The target is a GIY-YIG domain-containing protein from the Bacteroidota/Chlorobiota group.

Target sequence: MDAHIYILCSKSLNKFYTGSTELEPTKRLELHLNKVYGNEKFTSIANDWELYYQHLCSNIRQAKLIENHIKKMKSRVYIQNLKKYPEIMTKLLLRYPGSSR

Starting antibody Fv, with the heavy and light chains each numbered sequentially: VH: QVQLVQSGAEVKKPGASVKVSCKASGYTFTNNDINWMRQAPGQGLEWMGWINPAIGDTTYADKFQGRVTFTLDTSISTAYMELSRLRSDDTAVYYCARELNFASAFDYWGQGTLVTVSS VL: DVVMTQSPLSLPVTLGQPASISCRSSQSLLKEDGKTYLHWYLQKPGQSPQLLIYLVSNRLSGVPDRFSGSGSGTDFTLKISRVEAEDVGVYYCMQSAHYPLTFGQGTKLEIK

Co-folded model of the target and the binder:
Amino acid sequence: MDAHIYILCSKSLNKFYTGSTELEPTKRLELHLNKVYGNEKFTSIANDWELYYQHLCSNIRQAKLIENHIKKMKSRVYIQNLKKYPEIMTKLLLRYPGSSR
Amino acid sequence: QVQLVQSGAEVKKPGASVKVSCKASGYTFTNNDINWMRQAPGQGLEWMGWINPAIGDTTYADKFQGRVTFTLDTSISTAYMELSRLRSDDTAVYYCARELNFASAFDYWGQGTLVTVSS
Amino acid sequence: DVVMTQSPLSLPVTLGQPASISCRSSQSLLKEDGKTYLHWYLQKPGQSPQLLIYLVSNRLSGVPDRFSGSGSGTDFTLKISRVEAEDVGVYYCMQSAHYPLTFGQGTKLEIK
Repeated sequence: MDAHIYILCSKSLNKFYTGSTELEPTKRLELHLNKVYGNEKFTSIANDWELYYQHLCSNIRQAKLIENHIKKMKSRVYIQNLKKYPEIMTKLLLRYPGSSR
Repeated sequence: QVQLVQSGAEVKKPGASVKVSCKASGYTFTNNDINWMRQAPGQGLEWMGWINPAIGDTTYADKFQGRVTFTLDTSISTAYMELSRLRSDDTAVYYCARELNFASAFDYWGQGTLVTVSS
Repeated sequence: DVVMTQSPLSLPVTLGQPASISCRSSQSLLKEDGKTYLHWYLQKPGQSPQLLIYLVSNRLSGVPDRFSGSGSGTDFTLKISRVEAEDVGVYYCMQSAHYPLTFGQGTKLEIK
């Protein structure tokens, strides 16, 4: 089952949001903008979220491991570098193979 | 200027452990992974694994899994490699190197630390 | 493990002449990002390795333009257009497309 790591940005908040999904990232963005997950989600704070970055992963387990890695970095510069340098994601896909094997 | 300075040469007996230090300067220590390699006398290079100084995550080559541990002291911008249960074929020069984030290549290397394991 | 095979292992060269070193991998080093994870290092006598070329053909800043890299998939070449005395040492290719990261055996370049 294919999955994606994705990152949204908000110009009004000057913030990034990192998530993982088995949906297409653009469809996932629509759900955030329509507040399908309720006002408790961080993304409900603004209405101007845009897709900043996405990458296909082999499965949702890999996508969640990479999401956790990106969140642990707690770095805006790291997120900007993910988009600027595709080699960073290539390394993460190698680090987190998504299979327990 | 970017510099990695390693601890001095060590002589160890079989069965002992060794801990090699690698002090970084000239850049923000947490920005780049640190990789460890070794080179036996007259031989080529062998990759041992890496550590991410920002979050402490590690990868060890399978050959060294269970014998090697990478650690950090970020307050002094220093990485450590500890290798346990030493045997004579662990005699080598051990290197730390900084990884380029956009290439997974190693742009700066420490001067190397000779570890000799002999009875 | 991906095996990196260099040839020749010993390369005597006349000063000022070109040199060419081959590196072959047992698996493709091309990743889905369209980049090929093959790098070249020089270890001068008594020194640590130094990076020359990354991702097949990109010279590291400060590396002379007489060094060039080429290749794709599994076959790669490092060329020196005119060998200088300071180029003496052992050249290694390395792949970072697959764990464990692996190096070639090295090519010892020396002046005749």

All structures and effects described here are computed predictions, plausible but untested by experiment.

## Candidate 1: light Y37→G

The substitution light Y37→G, in CDR-L1, is predicted to diminish binding sharply. In the starting design, the tyrosine rests against target E87 and T90, a turn apart on one helix. Glycine has no side chain to cover that surface and also loosens the backbone, either of which could explain the loss. The candidate cannot be placed reliably on the target, so the starting design remains the current lead.

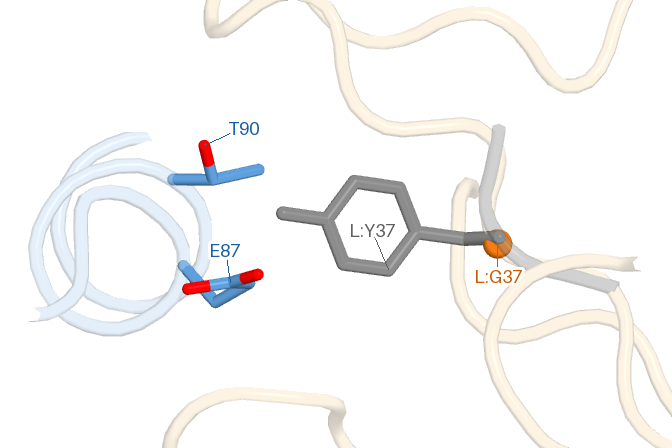
Light Y37→G is overlaid on the earlier pose beside target E87 and T90, with the old side chain in gray, the new residue in orange and target residues in blue. Here and below, any dashes link polar atoms that lie close in one sampled model; the text goes by what most predictions agree on, which may be fewer bonds.

## Candidate 2: light Y37→T

With light Y37→T, predicted binding again diminishes greatly, and no dependable binding mode emerges. Threonine has a hydroxyl, as tyrosine does, but holds it close to the backbone. It is probably too short to reach target E87 and T90 as the tyrosine does.

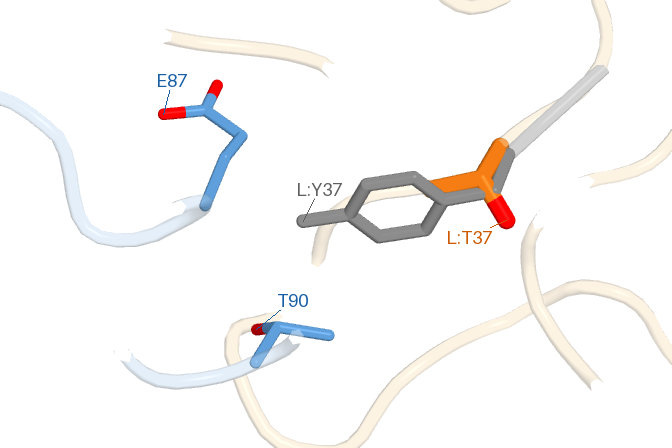
Light Y37→T is laid onto the earlier pose next to target E87 and T90.

## Candidate 3: heavy E99→Y

Heavy E99→Y, in CDR-H3, is expected to diminish binding severely. In the current lead, this glutamate and heavy D33 both form salt bridges with target K91. Tyrosine removes one of those negative charges and brings a bulky ring in its place. The new pose is too uncertain to interpret, but the missing charge is a likely cause.

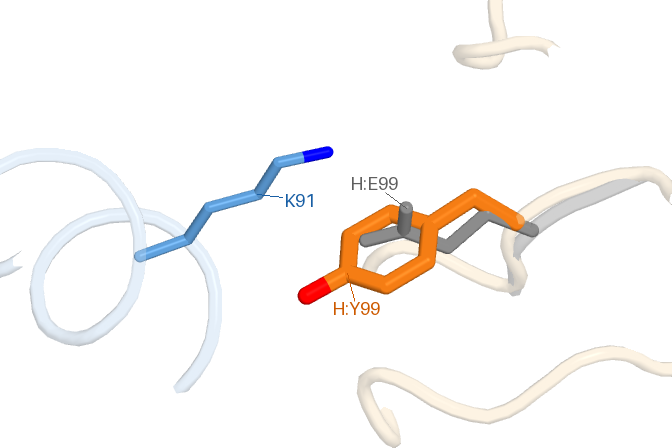
Heavy E99→Y is superimposed on the earlier pose near target K91.

## Candidate 4: heavy E99→R

Reversing the charge with heavy E99→R greatly diminishes modelled binding. No trustworthy complex results, so the explanation rests on chemistry. Arginine would set a positive charge beside target K91, presumably turning an attraction into a repulsion.

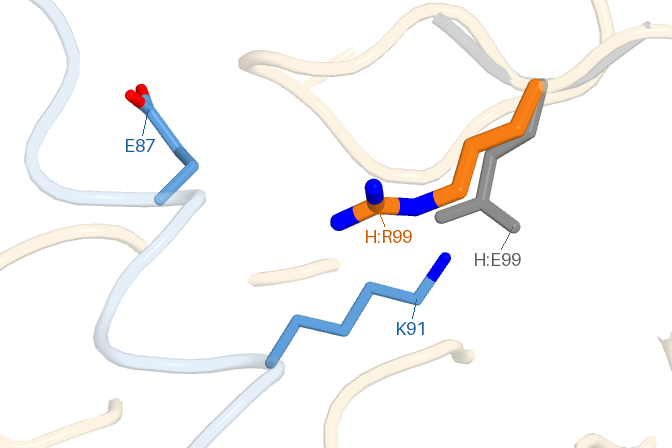
Heavy E99→R is overlaid on the earlier pose with target E87 and K91.

## Candidate 5: heavy A103→K

Heavy A103→K, in CDR-H3, is predicted to boost binding. The alanine only grazes target E87, whereas the lysine lies against it and forms a salt bridge. Next door, heavy F102 gains a contact with target I88.

Lysine offers both a long hydrocarbon stem and a charged tip. The gain may come from its reach toward target E87, and this comparison alone cannot show whether the charge matters. The candidate becomes the current lead, and heavy K103 is carried forward.

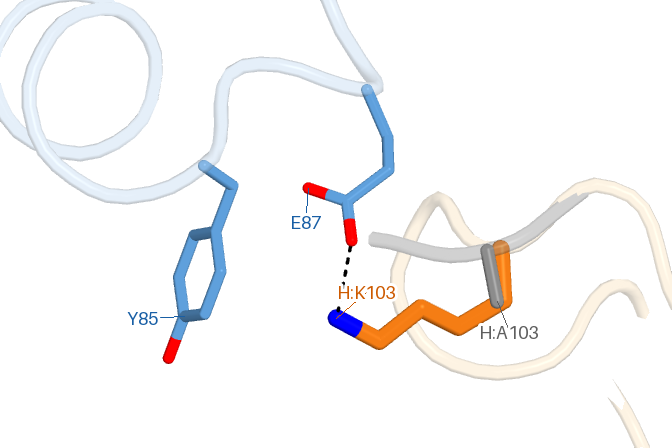
Heavy A103→K is shown with target Y85 and E87.

## Candidate 6: heavy T58→S

Heavy T58→S, in CDR-H2, leaves predicted binding essentially unchanged. The threonine has a backbone hydrogen bond with target R95, while the serine hardly meets that residue. Heavy T59 also loses its hydrogen bond to target R95, and heavy K103 its packing against target E87, while light Y99 gains a contact with target R101. These shifts may offset one another or may each count for little. The current lead keeps its threonine.

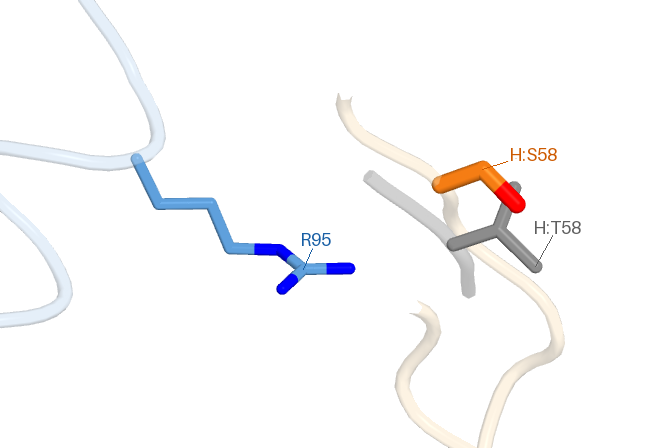
Heavy T58→S appears beside target R95.

## Candidate 7: light Y37→S

Light Y37→S diminishes computed binding by a wide margin and leaves the pose unresolved. Serine is polar but small, and it probably cannot span the distance to target E87 and T90. As with threonine, a hydroxyl on a short side chain does not stand in for tyrosine.

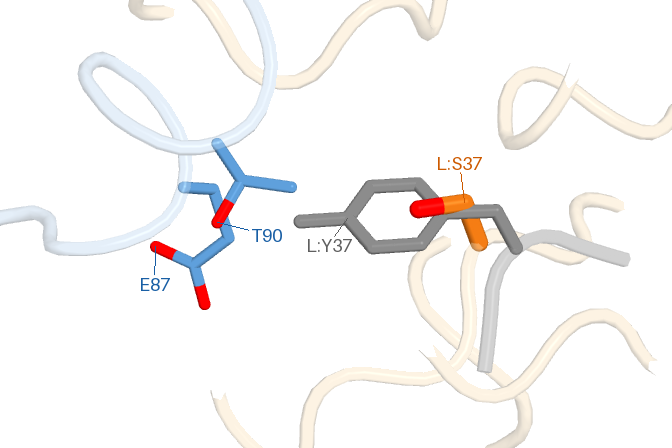
Light Y37→S is shown with target E87 and T90.

## Candidate 8: light Y37→F

The conservative substitution light Y37→F is predicted to diminish binding steeply, again without a reliable pose. Phenylalanine keeps the ring and lacks only the hydroxyl. The tyrosine's packing against target E87 and T90 does not explain so large an effect, since no hydrogen bond from it to the target is seen. Taken together, the substitutions here suggest that the position needs both the ring and its polar tip, perhaps to suit these polar neighbours or to organize the loop.

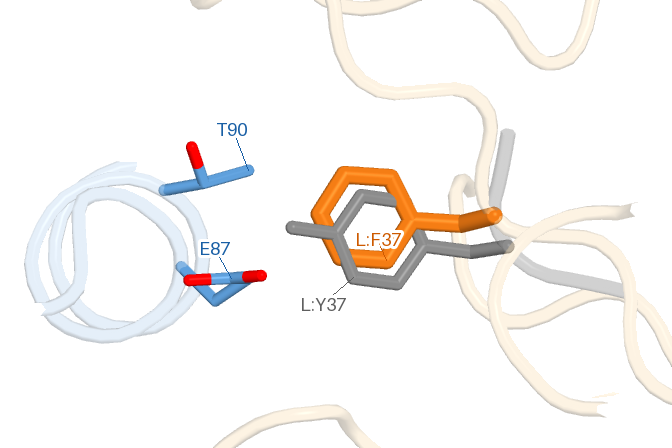
Light Y37→F is drawn alongside target E87 and T90.

## Candidate 9: light D33→L

After light D33→L, in CDR-L1, expected binding is much diminished. The aspartate makes a hydrogen bond with target T90. Leucine has a similar branched shape but no polar side-chain atoms, so it cannot keep that bond. This is a plausible reason for the loss, although the candidate's own contacts cannot be assigned with confidence.

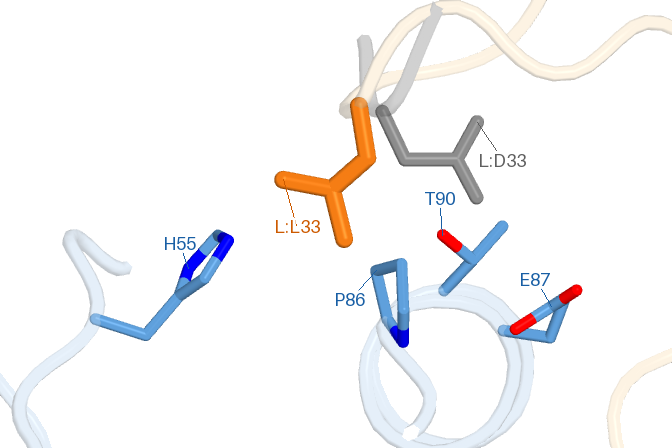
Light D33→L is laid onto the earlier pose among target H55, P86, E87 and T90.

## Candidate 10: heavy I55→Y

Heavy I55→Y, in CDR-H2, is predicted to diminish binding. In the current lead, the isoleucine nestles against target H69, K72 and M73, and of these the tyrosine keeps only M73. Heavy A54 also parts from target M73, and heavy D57 loses its salt bridge with target K72. The ring seems too large for this helical patch, and a new contact between heavy F102 and target E87 does not make up the difference.

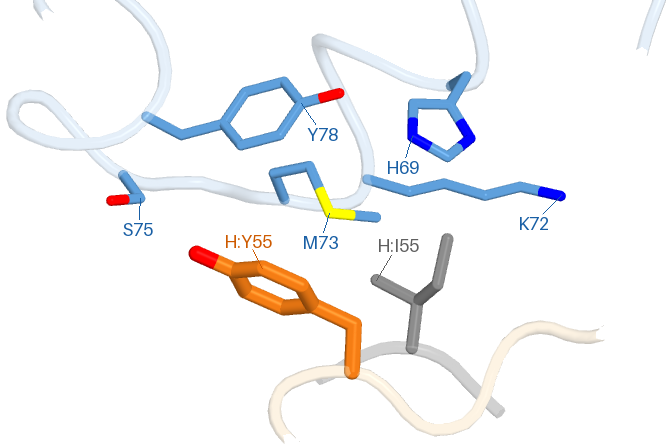
Heavy I55→Y is shown with target H69, K72, M73, S75 and Y78.

## Candidate 11: heavy I55→W

Heavy I55→W strongly diminishes modelled binding. Tryptophan touches target M73 and Y78 but gives up target H69 and K72. Heavy A54 again loses target M73, and heavy D57 no longer makes its hydrogen bond to target Y96. The penalty grows from tyrosine to tryptophan, which suggests that added bulk disturbs the fit of the surrounding loop.

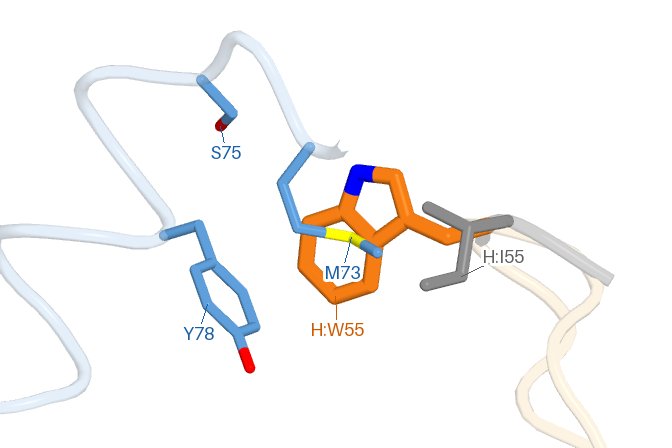
Heavy I55→W is shown near target M73, S75 and Y78, with the old binder laid onto the new pose.

## Candidate 12: light Y99→L

Light Y99→L, in CDR-L3, brings a predicted boost in binding. Both side chains pack against target L94, but leucine is smaller and wholly nonpolar, and it may fit that hydrophobic partner more neatly.

The heavy chain adjusts as well. Heavy D57 moves its salt bridge from target K72 to target R95, and heavy T59 now packs against the same arginine, so some of the benefit may be indirect. This candidate, carrying heavy K103 and light L99, becomes the current lead.

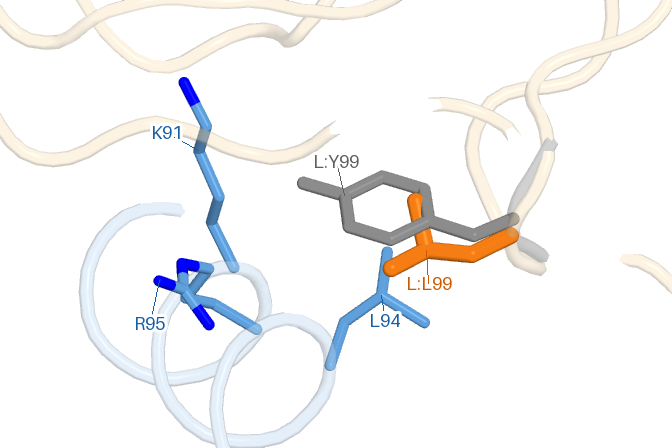
Light Y99→L appears with target K91, L94 and R95.

## Candidate 13: heavy D33→N

Heavy D33→N, in CDR-H1, is expected to diminish binding drastically, and it yields no credible pose. Asparagine nearly matches aspartate in size and can still make hydrogen bonds, but it cannot form the salt bridge with target K91. Together with the results at heavy E99, this suggests that the target lysine needs both of its acidic partners.

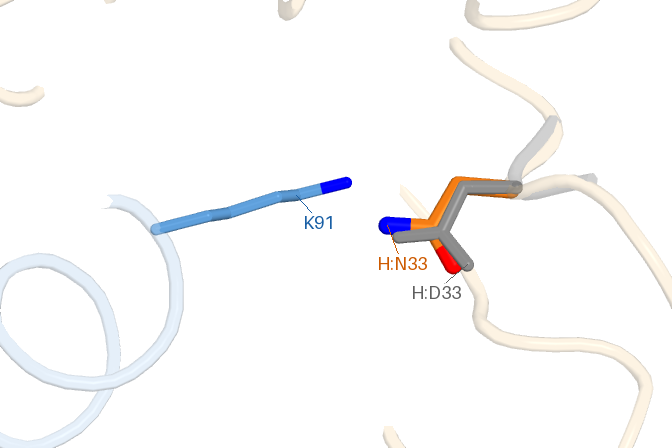
Heavy D33→N is superimposed on the earlier pose beside target K91.

## Candidate 14: light H98→W

With light H98→W, in CDR-L3, predicted binding holds about steady. Histidine only brushes target L94, and tryptophan does no more, while heavy F102 loses a contact with target N81. A larger side chain apparently adds little when it does not engage the target. The substitution is not carried forward.

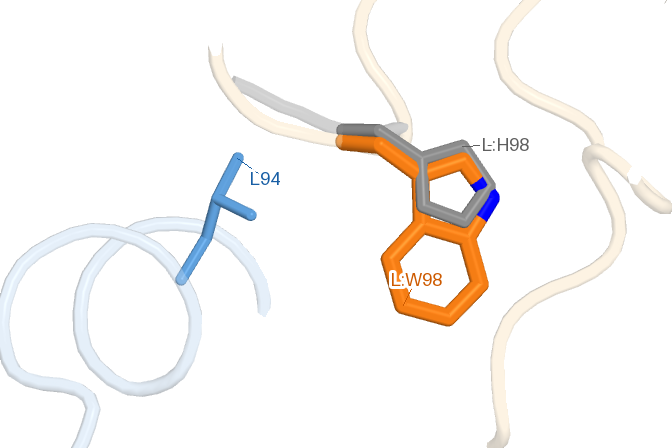
Light H98→W is drawn next to target L94.

## Candidate 15: heavy K103→L

Heavy K103→L makes little difference to computed binding. Leucine still lies against target E87 but cannot form the salt bridge. Heavy F102 trades target N81 and Y85 for target E87, and light Y37 loses its contact with that glutamate.

Since an uncharged residue serves about as well, lysine's advantage over alanine probably owes more to reach and packing than to charge. The current lead retains the lysine.

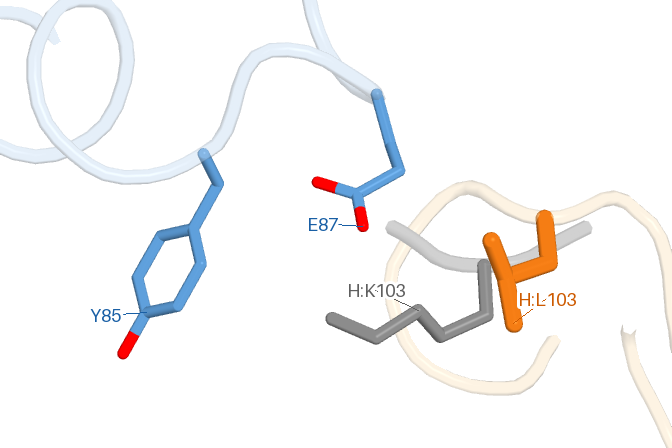
Heavy K103→L is shown with target Y85 and E87.

## Candidate 16: light L55→V

Light L55→V, in CDR-L2, is predicted neither to boost nor to diminish binding appreciably. The leucine makes only glancing contact with target E87, and the shorter valine has no consistent target partner. Heavy F102 meanwhile gains target E87 and loses target N81. The position appears peripheral, and the current lead stands.

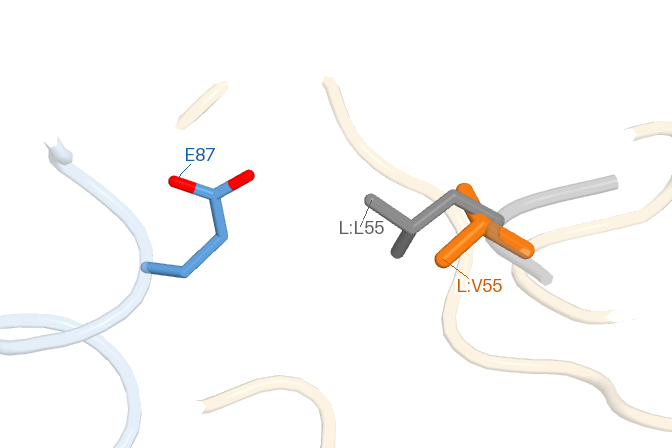
Light L55→V appears near target E87.

## The final design

The best design is candidate 12, which differs from the start by heavy A103→K + light Y99→L. Together these substitutions are predicted to boost binding greatly, although the modelled interface is only moderately certain.

Final sequence: VH: QVQLVQSGAEVKKPGASVKVSCKASGYTFTNNDINWMRQAPGQGLEWMGWINPAIGDTTYADKFQGRVTFTLDTSISTAYMELSRLRSDDTAVYYCARELNFKSAFDYWGQGTLVTVSS VL: DVVMTQSPLSLPVTLGQPASISCRSSQSLLKEDGKTYLHWYLQKPGQSPQLLIYLVSNRLSGVPDRFSGSGSGTDFTLKISRVEAEDVGVYYCMQSAHLPLTFGQGTKLEIK

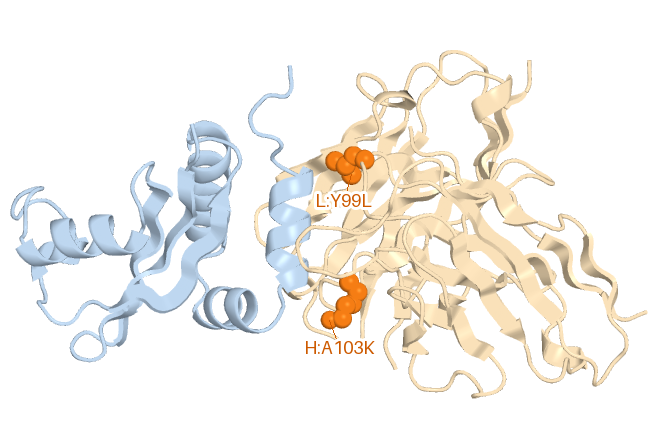
The whole final complex is shown with the target in pale blue, the binder in pale orange and the side chains of heavy A103→K + light Y99→L as orange spheres.

## What this target wants from a binder

The predictions favor a binder that follows the target helix from E87 to R95 and matches its chemistry residue by residue. Target K91 calls for acidic side chains at both heavy D33 and heavy E99. Target T90 is best served by a hydrogen-bonding aspartate at light 33 and by tyrosine at light 37, which also covers target E87. That glutamate pairs with light K35 and favors a side chain at heavy 103 long enough to reach it, whether lysine or leucine.

At two other sites, the predictions prefer aliphatic side chains to aromatic ones: leucine at light 99 against target L94, and isoleucine at heavy 55 against target H69, K72 and M73. Heavy W50, D57 and T59 gather around target R95, and heavy F102 covers target N81, Y85 and I88, though no substitution tests these binder positions directly.

The changes to avoid are removing or reversing a negative charge beside target K91, making light D33 hydrophobic, replacing light Y37 even with phenylalanine, and putting a large ring at heavy 55. Heavy 58, light 55 and light 98 tolerate the substitutions tried, with no predicted gain.